# An antibody Fv against a Vulcanisaeta ASCH domain

The binder covers a mostly helical surface of an ASCH domain-containing protein from Vulcanisaeta. Hydrophobic side chains lie toward one side, serines and charged residues in the middle, and exposed strands at the other edge.

Target: MSLKPQFADEVLTGQKKCEVKIFMGTISKGSIVLVYYSSPVRLVRGYFIAGDSIIVRPSELMSILSDRCRDMPRNNMNYVITKYLRSKKRILILDITNPTILPKAITITITQLN

Starting heavy and light chains: VH: QVQLQQSDAELVKPGASVKISCKASGYTNLPLTLHWAKQKPEQGLEWIGYIDEDEDETKYNEKFKGKATLTADKSSSTAYMQLNSLTSEDSAVYFCKRSGQVHWGQGTTLTVSS VL: DIQMTQSPASLSVSVGETVTITCRASENLGYFFAWYQQKQGKSPQLLVYAVINLADGVPSRFSGSGSGTQYSLKINSLQSEDFGSYYCQHSKNRPQTFGGGTRLEIK

Co-folded model of the target and the binder:
Amino acid sequence: MSLKPQFADEVLTGQKKCEVKIFMGTISKGSIVLVYYSSPVRLVRGYFIAGDSIIVRPSELMSILSDRCRDMPRNNMNYVITKYLRSKKRILILDITNPTILPKAITITITQLN
Amino acid sequence: QVQLQQSDAELVKPGASVKISCKASGYTNLPLTLHWAKQKPEQGLEWIGYIDEDEDETKYNEKFKGKATLTADKSSSTAYMQLNSLTSEDSAVYFCKRSGQVHWGQGTTLTVSS
Amino acid sequence: DIQMTQSPASLSVSVGETVTITCRASENLGYFFAWYQQKQGKSPQLLVYAVINLADGVPSRFSGSGSGTQYSLKINSLQSEDFGSYYCQHSKNRPQTFGGGTRLEIK
Repeated sequence: MSLKPQFADEVLTGQKKCEVKIFMGTISKGSIVLVYYSSPVRLVRGYFIAGDSIIVRPSELMSILSDRCRDMPRNNMNYVITKYLRSKKRILILDITNPTILPKAITITITQLN
Repeated sequence: QVQLQQSDAELVKPGASVKISCKASGYTNLPLTLHWAKQKPEQGLEWIGYIDEDEDETKYNEKFKGKATLTADKSSSTAYMQLNSLTSEDSAVYFCKRSGQVHWGQGTTLTVSS
Repeated sequence: DIQMTQSPASLSVSVGETVTITCRASENLGYFFAWYQQKQGKSPQLLVYAVINLADGVPSRFSGSGSGTQYSLKINSLQSEDFGSYYCQHSKNRPQTFGGGTRLEIK
């Protein structure tokens, strides 16, 4: 999972209890999710364990954000609202559990993507 | 799609108690707050209370404290509202709604008649 | 708890007229505001979400507006199928409370 460095820090420090992404496929509860810090950092610095999730439309987003994601930092909340409110695609909302910082960051060379 | 299915209409005598159910289907286990509302004929909606079974939290509108008791059974994805010491003033349609739902439950009509 | 004050409580209008329903909140709601439509004998259904966005299948004669503590629903060129009750609701925090409703009656 690729995140902007600021928001990736919020995940790994436990400040963020849920993650919001465009739905590109299900993430099973219990899966290990690697947190890739996007440009300029471009490193995997940690991971979390996927919790419960829901796939929603933008019309459902606001009510769920204030209920399940109510502890999300204000900057991240504003970013999510601005980015996804007018989306034409479905949205994945995923609980973050057991955020863990790796003792050493991992550089990933992406030569092929699925 | 998440759907909320409420129990059938009830006809009861004054002084009795009733337990209305609200069963969720279609969610992948993201715990969202369930709200309950009352609507008397040709009147507006009144908020009764909410239950958050993940946080073990209930909250009641002061008007309904002692009248209503909210519970949930996580294993069956079913929430309950018990109404005590029924009077004709309790005759209404009762709705449940989870955060993020675009439709409320279908409603449960309660008739308290001597 | 956030208090939602809706006006008018009822309104009797003719087909083709334009109506405006208002809702005032006890605190700033931002985008955490929605309108619901309830037809006779039915449960409420989402009409407008996040202040201005029409739910799927809602005709363009409906429009939402507002910010802060004051919000409005406008119905242009009212149709016979628009009669019923309208409710505002906030989703800023719990409980996600609603206004007292507006009963829209067609003359």

Numbering runs sequentially along each chain, without an antibody numbering scheme. All structures and binding effects are computed, not measured. Each variant is built on, and compared with, the best design so far, called the reference.

## 1. Heavy 31, 97 and 99

The heavy mutations are P to D at position 31, K to H at 97 and S to R at 99. P31 packs against target D52 and R68, K97 has no steady contact, and S99 hydrogen-bonds to target D67.

With these introduced, we see far looser predicted binding, and the reference stays. No reliable pose emerges. Aspartate may repel target D52, and arginine may be too long to replace serine.

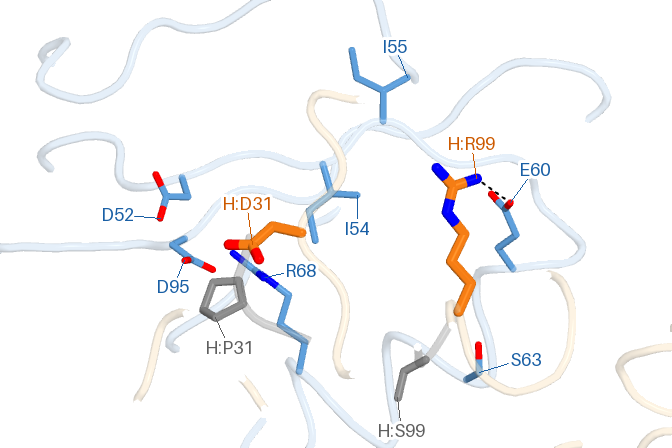
Heavy S99R and P31D near target D52, S63 and R68, with old side chains gray, new ones orange and target residues blue. Only one of the repeated predictions is pictured each time, with dashes for its possible hydrogen bonds; the text goes by what most predictions agree on, which may be fewer bonds.

## 2. Heavy 29 and 30, light 55

This variant changes heavy N to S at position 29, heavy L to M at 30 and light A to M at 55. N29 grazes target D52, L30 packs against target D52, I54 and R68, and A55 has no steady partner.

Its predicted association is favored, making it the reference. Heavy S29 and the M30 backbone hydrogen-bond to the backbone of target S53. M30 also reaches target I93, and light M55 meets target S59. Flexible methionine plausibly suits the strand surface, though the three mutations share the credit.

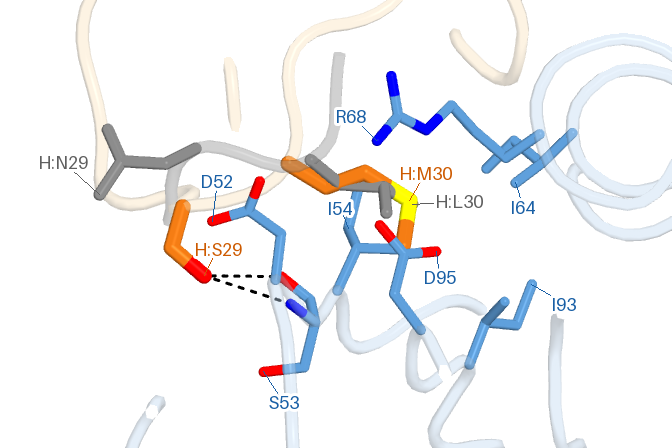
Heavy L30M and N29S beside target D52, S53, I54 and I93.

## 3. Heavy 55, light 32

Heavy E to F at position 55 accompanies light F to H at 32. E55 forms a salt bridge with target R70, while F32 rests on target M62, S66, M77 and I81.

Predicted affinity is flagged sharply down, so neither is kept. The complex has no dependable pose. Losing a charge pair could explain this, as could placing a polar ring on a hydrophobic patch.

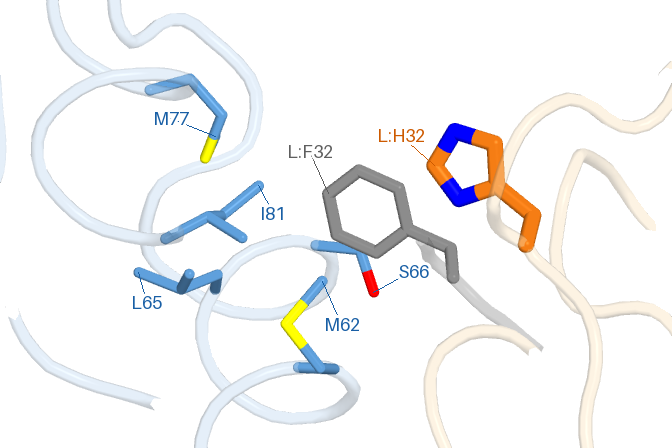
Light F32H overlaid on the reference pose, near target M62, M77 and I81.

## 4. Light 91 and 92

The light mutations are S to D at position 91 and K to S at 92. S91 packs against target S63 and hydrogen-bonds through its backbone to target S66, which K92 only brushes.

The pair boosts predicted affinity and joins the reference. Light D91 retains those contacts and adds target M62, while S92 still only brushes target S66. Light Y31 gains target T82 and light A50 gains target M62, but heavy E55 loses its salt bridge. The gain may come from a resettled interface.

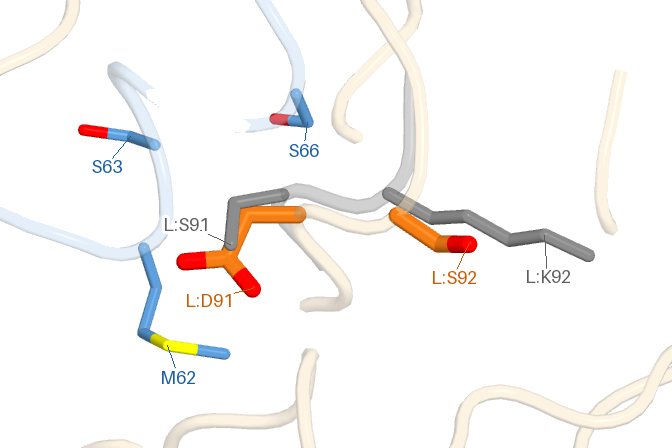
Light S91D and K92S beside target M62, S63 and S66.

## 5. Heavy 32, light 31 and 49

Here we have heavy L to F at position 32, light Y to E at 31 and light Y to F at 49. L32 touches target I64 and D67, Y31 covers target I81 and T82, and Y49 covers target P58, S59 and L85.

The model predicts severely impaired binding, and the reference stands. No credible pose remains. A charge beside target I81 is one suspect, but the mutations cannot be separated.

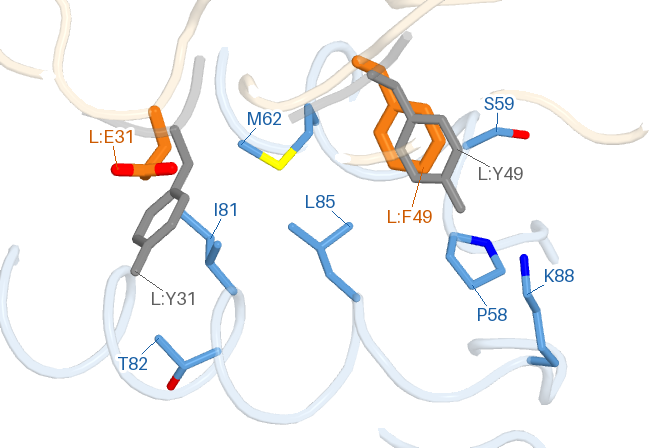
Light Y31E and Y49F overlaid on the reference pose, near target P58, I81 and L85.

## 6. Heavy 30 and 99, light 50

The mutations are heavy M to I at position 30, heavy S to D at 99 and light A to L at 50. M30 spans the target strands, S99 bonds to target D67, and A50 meets target M62 and L85.

Introducing them gives much looser predicted binding, so they are dropped. The pose is unresolved. Aspartate would likely repel target D67, and with variant 1 this hints that heavy 99 suits a small, neutral residue.

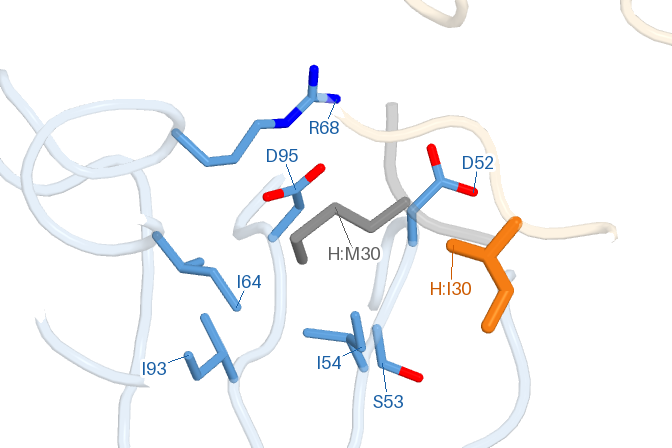
Heavy M30I overlaid on the reference pose, near target S53, I54 and I93.

## 7. Heavy 31 and 33, light 55

Heavy P to Y at position 31 comes with heavy T to Y at 33 and light M to Q at 55. P31 contacts target D52 and R68, T33 hydrogen-bonds to target D67 through both backbone and side chain, and M55 touches target S59.

Predicted association is strongly disfavored, leaving the reference unchanged. The model cannot place this binder reliably. Tyrosine may be too bulky to reproduce threonine's close bonding.

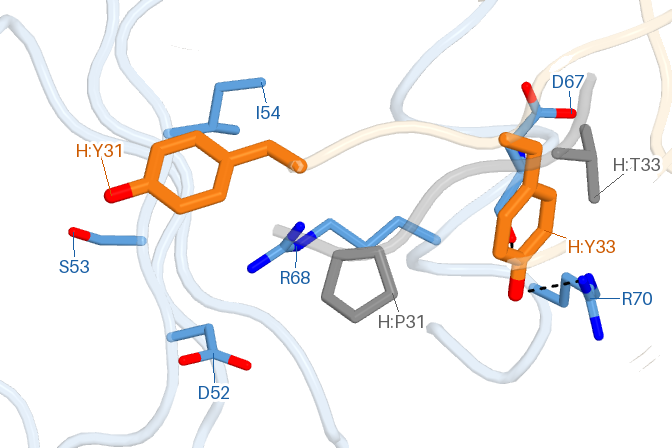
Heavy P31Y and T33Y near target D52, D67 and R68.

## 8. Light 32 and 93

The light chain takes F to Y at position 32 and N to S at 93. F32 packs against target M62, L65, S66, M77 and I81, while N93 skims target S66.

Predicted affinity falls steeply, and both are discarded. No trustworthy pose appears. Burying a hydroxyl among hydrophobic residues may be costly, although the second mutation could contribute.

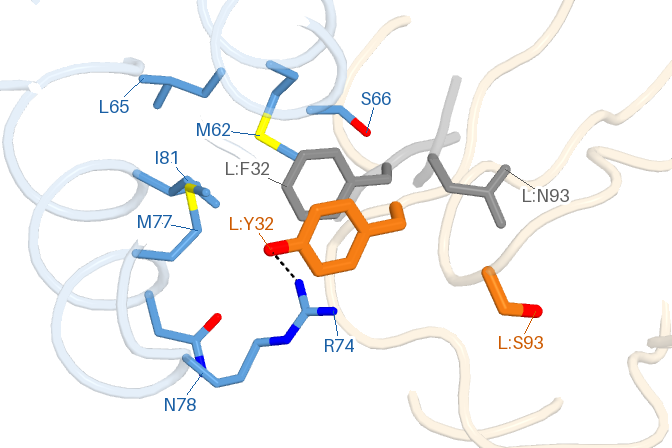
Light F32Y and N93S near target M62, L65, S66 and M77.

## 9. Light 32 and 94

Light F to E at position 32 is paired with light R to K at 94. F32 occupies the same patch. R94 forms a salt bridge with target D67 and bonds to its backbone, close to the like-charged target R70.

These mutations badly compromise predicted affinity and are not kept. The pose is indeterminate. Glutamate probably resists burial, and lysine preserves arginine's charge but not its hydrogen-bonding geometry.

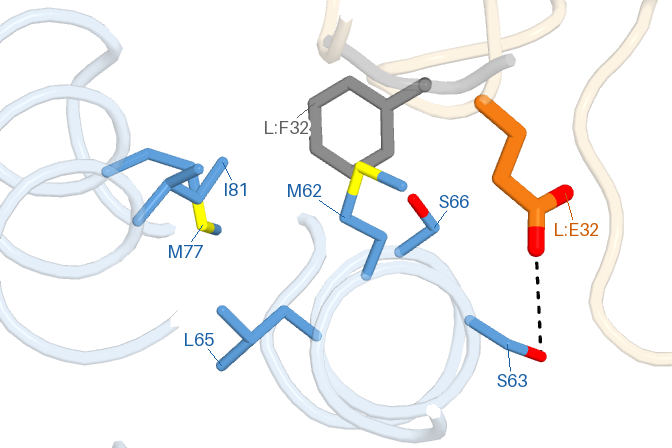
Light F32E among target M62, L65, M77 and I81.

## 10. Heavy 101, light 95

This variant carries heavy Q to S at position 101 and light P to V at 95. Neither original residue steadily touches the target.

The model predicts improved binding, and this becomes the reference. Heavy S101 only grazes target E60 and S63, and light V95 has no steady contact. However, light D91, S92 and N93 make new hydrogen bonds to target S66, while a few contacts elsewhere lapse. Removing proline may let this loop, CDR-L3, settle against the helix, though neither mutation is tested alone.

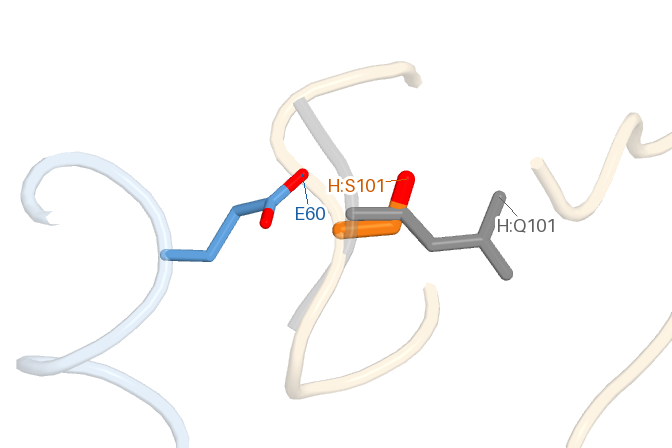
Heavy Q101S near target E60.

## 11. Heavy 27 and 30, light 94

The mutations are heavy Y to E at position 27, heavy M to W at 30 and light R to Q at 94. Y27 currently lacks steady contact, M30 lies across the strands, and R94 bonds to target S66 and packs against target D67 and R70.

With these in place, predicted binding is far looser, so the reference holds. No convincing pose forms. Tryptophan may crowd the strands, and glutamine lacks arginine's reach.

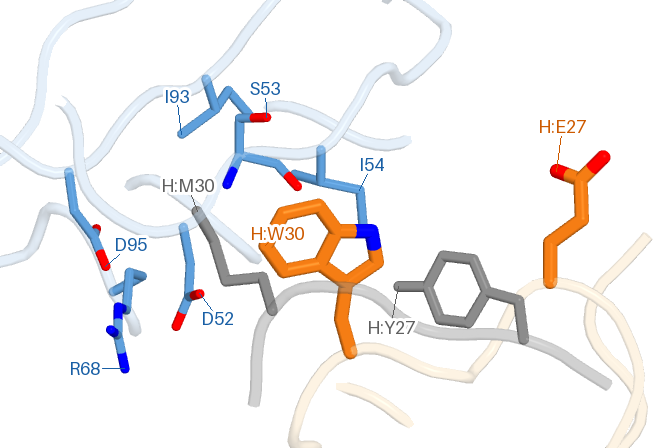
Heavy M30W and Y27E overlaid on the reference pose, near target D52, I54 and I93.

## 12. Heavy 31, light 53

Heavy P to Y at position 31 returns, with light N to I at 53. P31 packs against target R68 and bonds to it through the backbone. N53 brushes target L85 and R86.

Predicted association is disfavored, and neither is retained. Heavy Y31 packs against target I54 and R68 and hydrogen-bonds to target D95, while light I53 meets target L85. These added contacts do not explain the decline, though losing the backbone bond might.

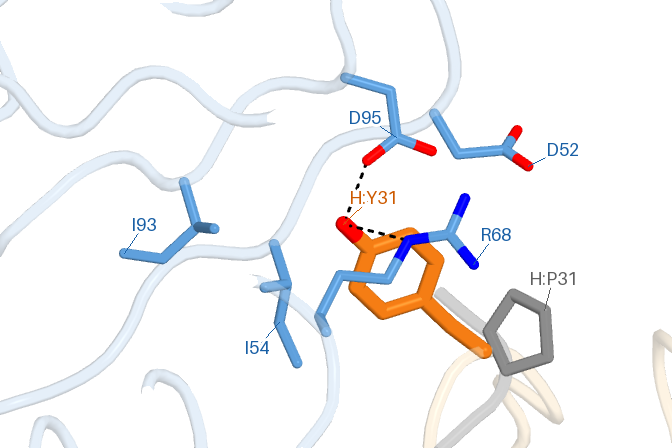
Heavy P31Y beside target I54, R68 and D95.

## 13. Heavy 32, light 32

Both chains change at position 32, heavy L to E and light F to I. L32 lightly touches target I54, I64, D67 and R68. F32 rests on target M62, L65 and M77.

Predicted affinity drops sharply, and the reference remains. The binder adopts a different pose, with heavy E32 against target S59 and light I32 against target M62, S66 and M77. Either the new charge or the missing ring could drive the shift.

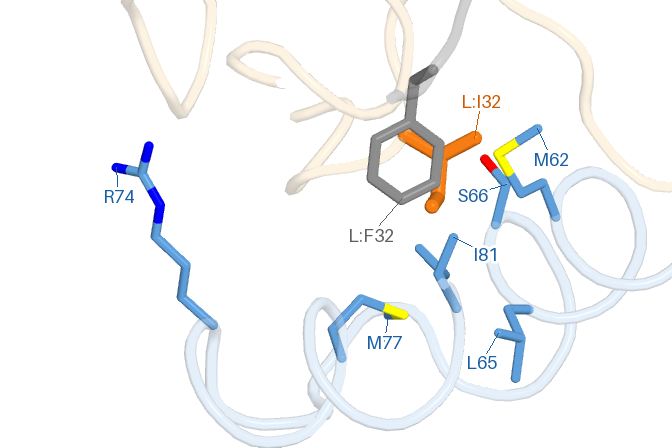
Light F32I near target M62, L65, S66 and M77.

## 14. Light 91 and 94

The light mutations are D to T at position 91 and R to W at 94. Both original residues hydrogen-bond to target S66, R94 through its backbone.

The pair greatly compromises predicted affinity and is dropped. No reliable pose is found. A branched residue and a bulky ring may distort the loop's bonding to the helix.

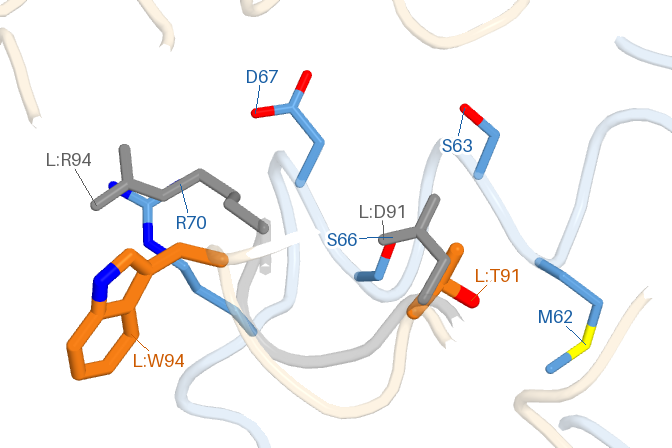
Light R94W and D91T near target S66, D67 and R70.

## 15. Heavy 30, light 31 and 50

This variant combines heavy M to L at position 30, light Y to L at 31 and light A to F at 50. M30 covers the strands, Y31 touches target I81 and T82, and A50 touches target M62.

The model predicts much weaker binding, so the reference is kept. Light L31 retains target I81, and F50 spreads over target L61, M62, I81 and L85. Yet heavy L30 has no steady contact, and heavy S29, P31 and D54 lose their polar links. Since leucine packed here originally, the bulky F50 may be levering the heavy chain away.

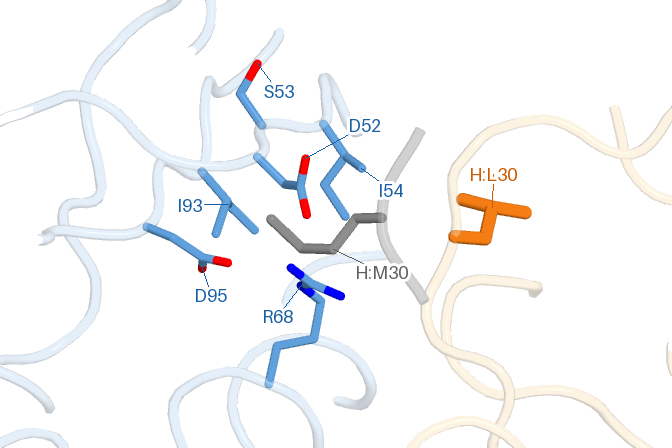
Heavy M30L near target S53, I54, R68 and I93.

## What the predictions favor

Variant 10 is the best overall, with a confidently modelled interface and far stronger predicted binding than the start. It carries heavy S29, M30 and S101, and light M55, D91, S92 and V95.

Final sequences: VH: QVQLQQSDAELVKPGASVKISCKASGYTSMPLTLHWAKQKPEQGLEWIGYIDEDEDETKYNEKFKGKATLTADKSSSTAYMQLNSLTSEDSAVYFCKRSGSVHWGQGTTLTVSS VL: DIQMTQSPASLSVSVGETVTITCRASENLGYFFAWYQQKQGKSPQLLVYAVINLMDGVPSRFSGSGSGTQYSLKINSLQSEDFGSYYCQHDSNRVQTFGGGTRLEIK

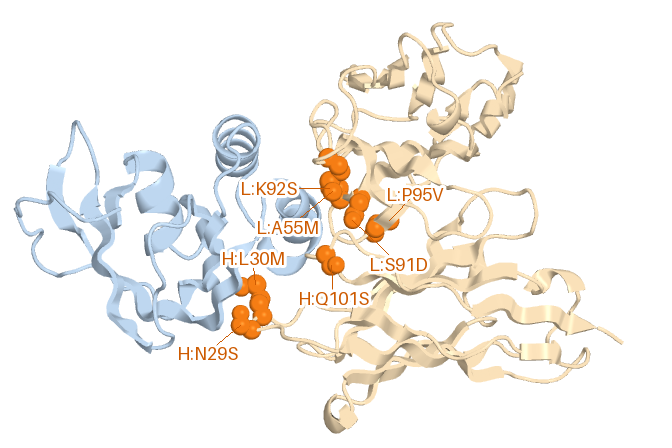
The final complex, with the target pale blue, the binder pale orange and mutated side chains as orange spheres.

At the center, the predictions favor small hydroxyl side chains, heavy T33 and S99, bonding to target D67. Light D91 and the backbone of light 92 to 94 surround target S66, with arginine preferred at light 94. Acidic heavy D54 and E55 pair with target R68 and R70 in the final model.

On the strands, they favor flexible methionine at heavy 30, flanked by serine and proline. The hydrophobic side suits phenylalanine at light 32, tyrosines at light 31 and 49, and a small residue at light 50.

They disfavor polar groups at light 32, charge at heavy 99, and added bulk at heavy 33 or light 50. Extra contacts seem to offer little when central or strand interactions are lost. Because every variant combines mutations, each single-position preference remains an inference.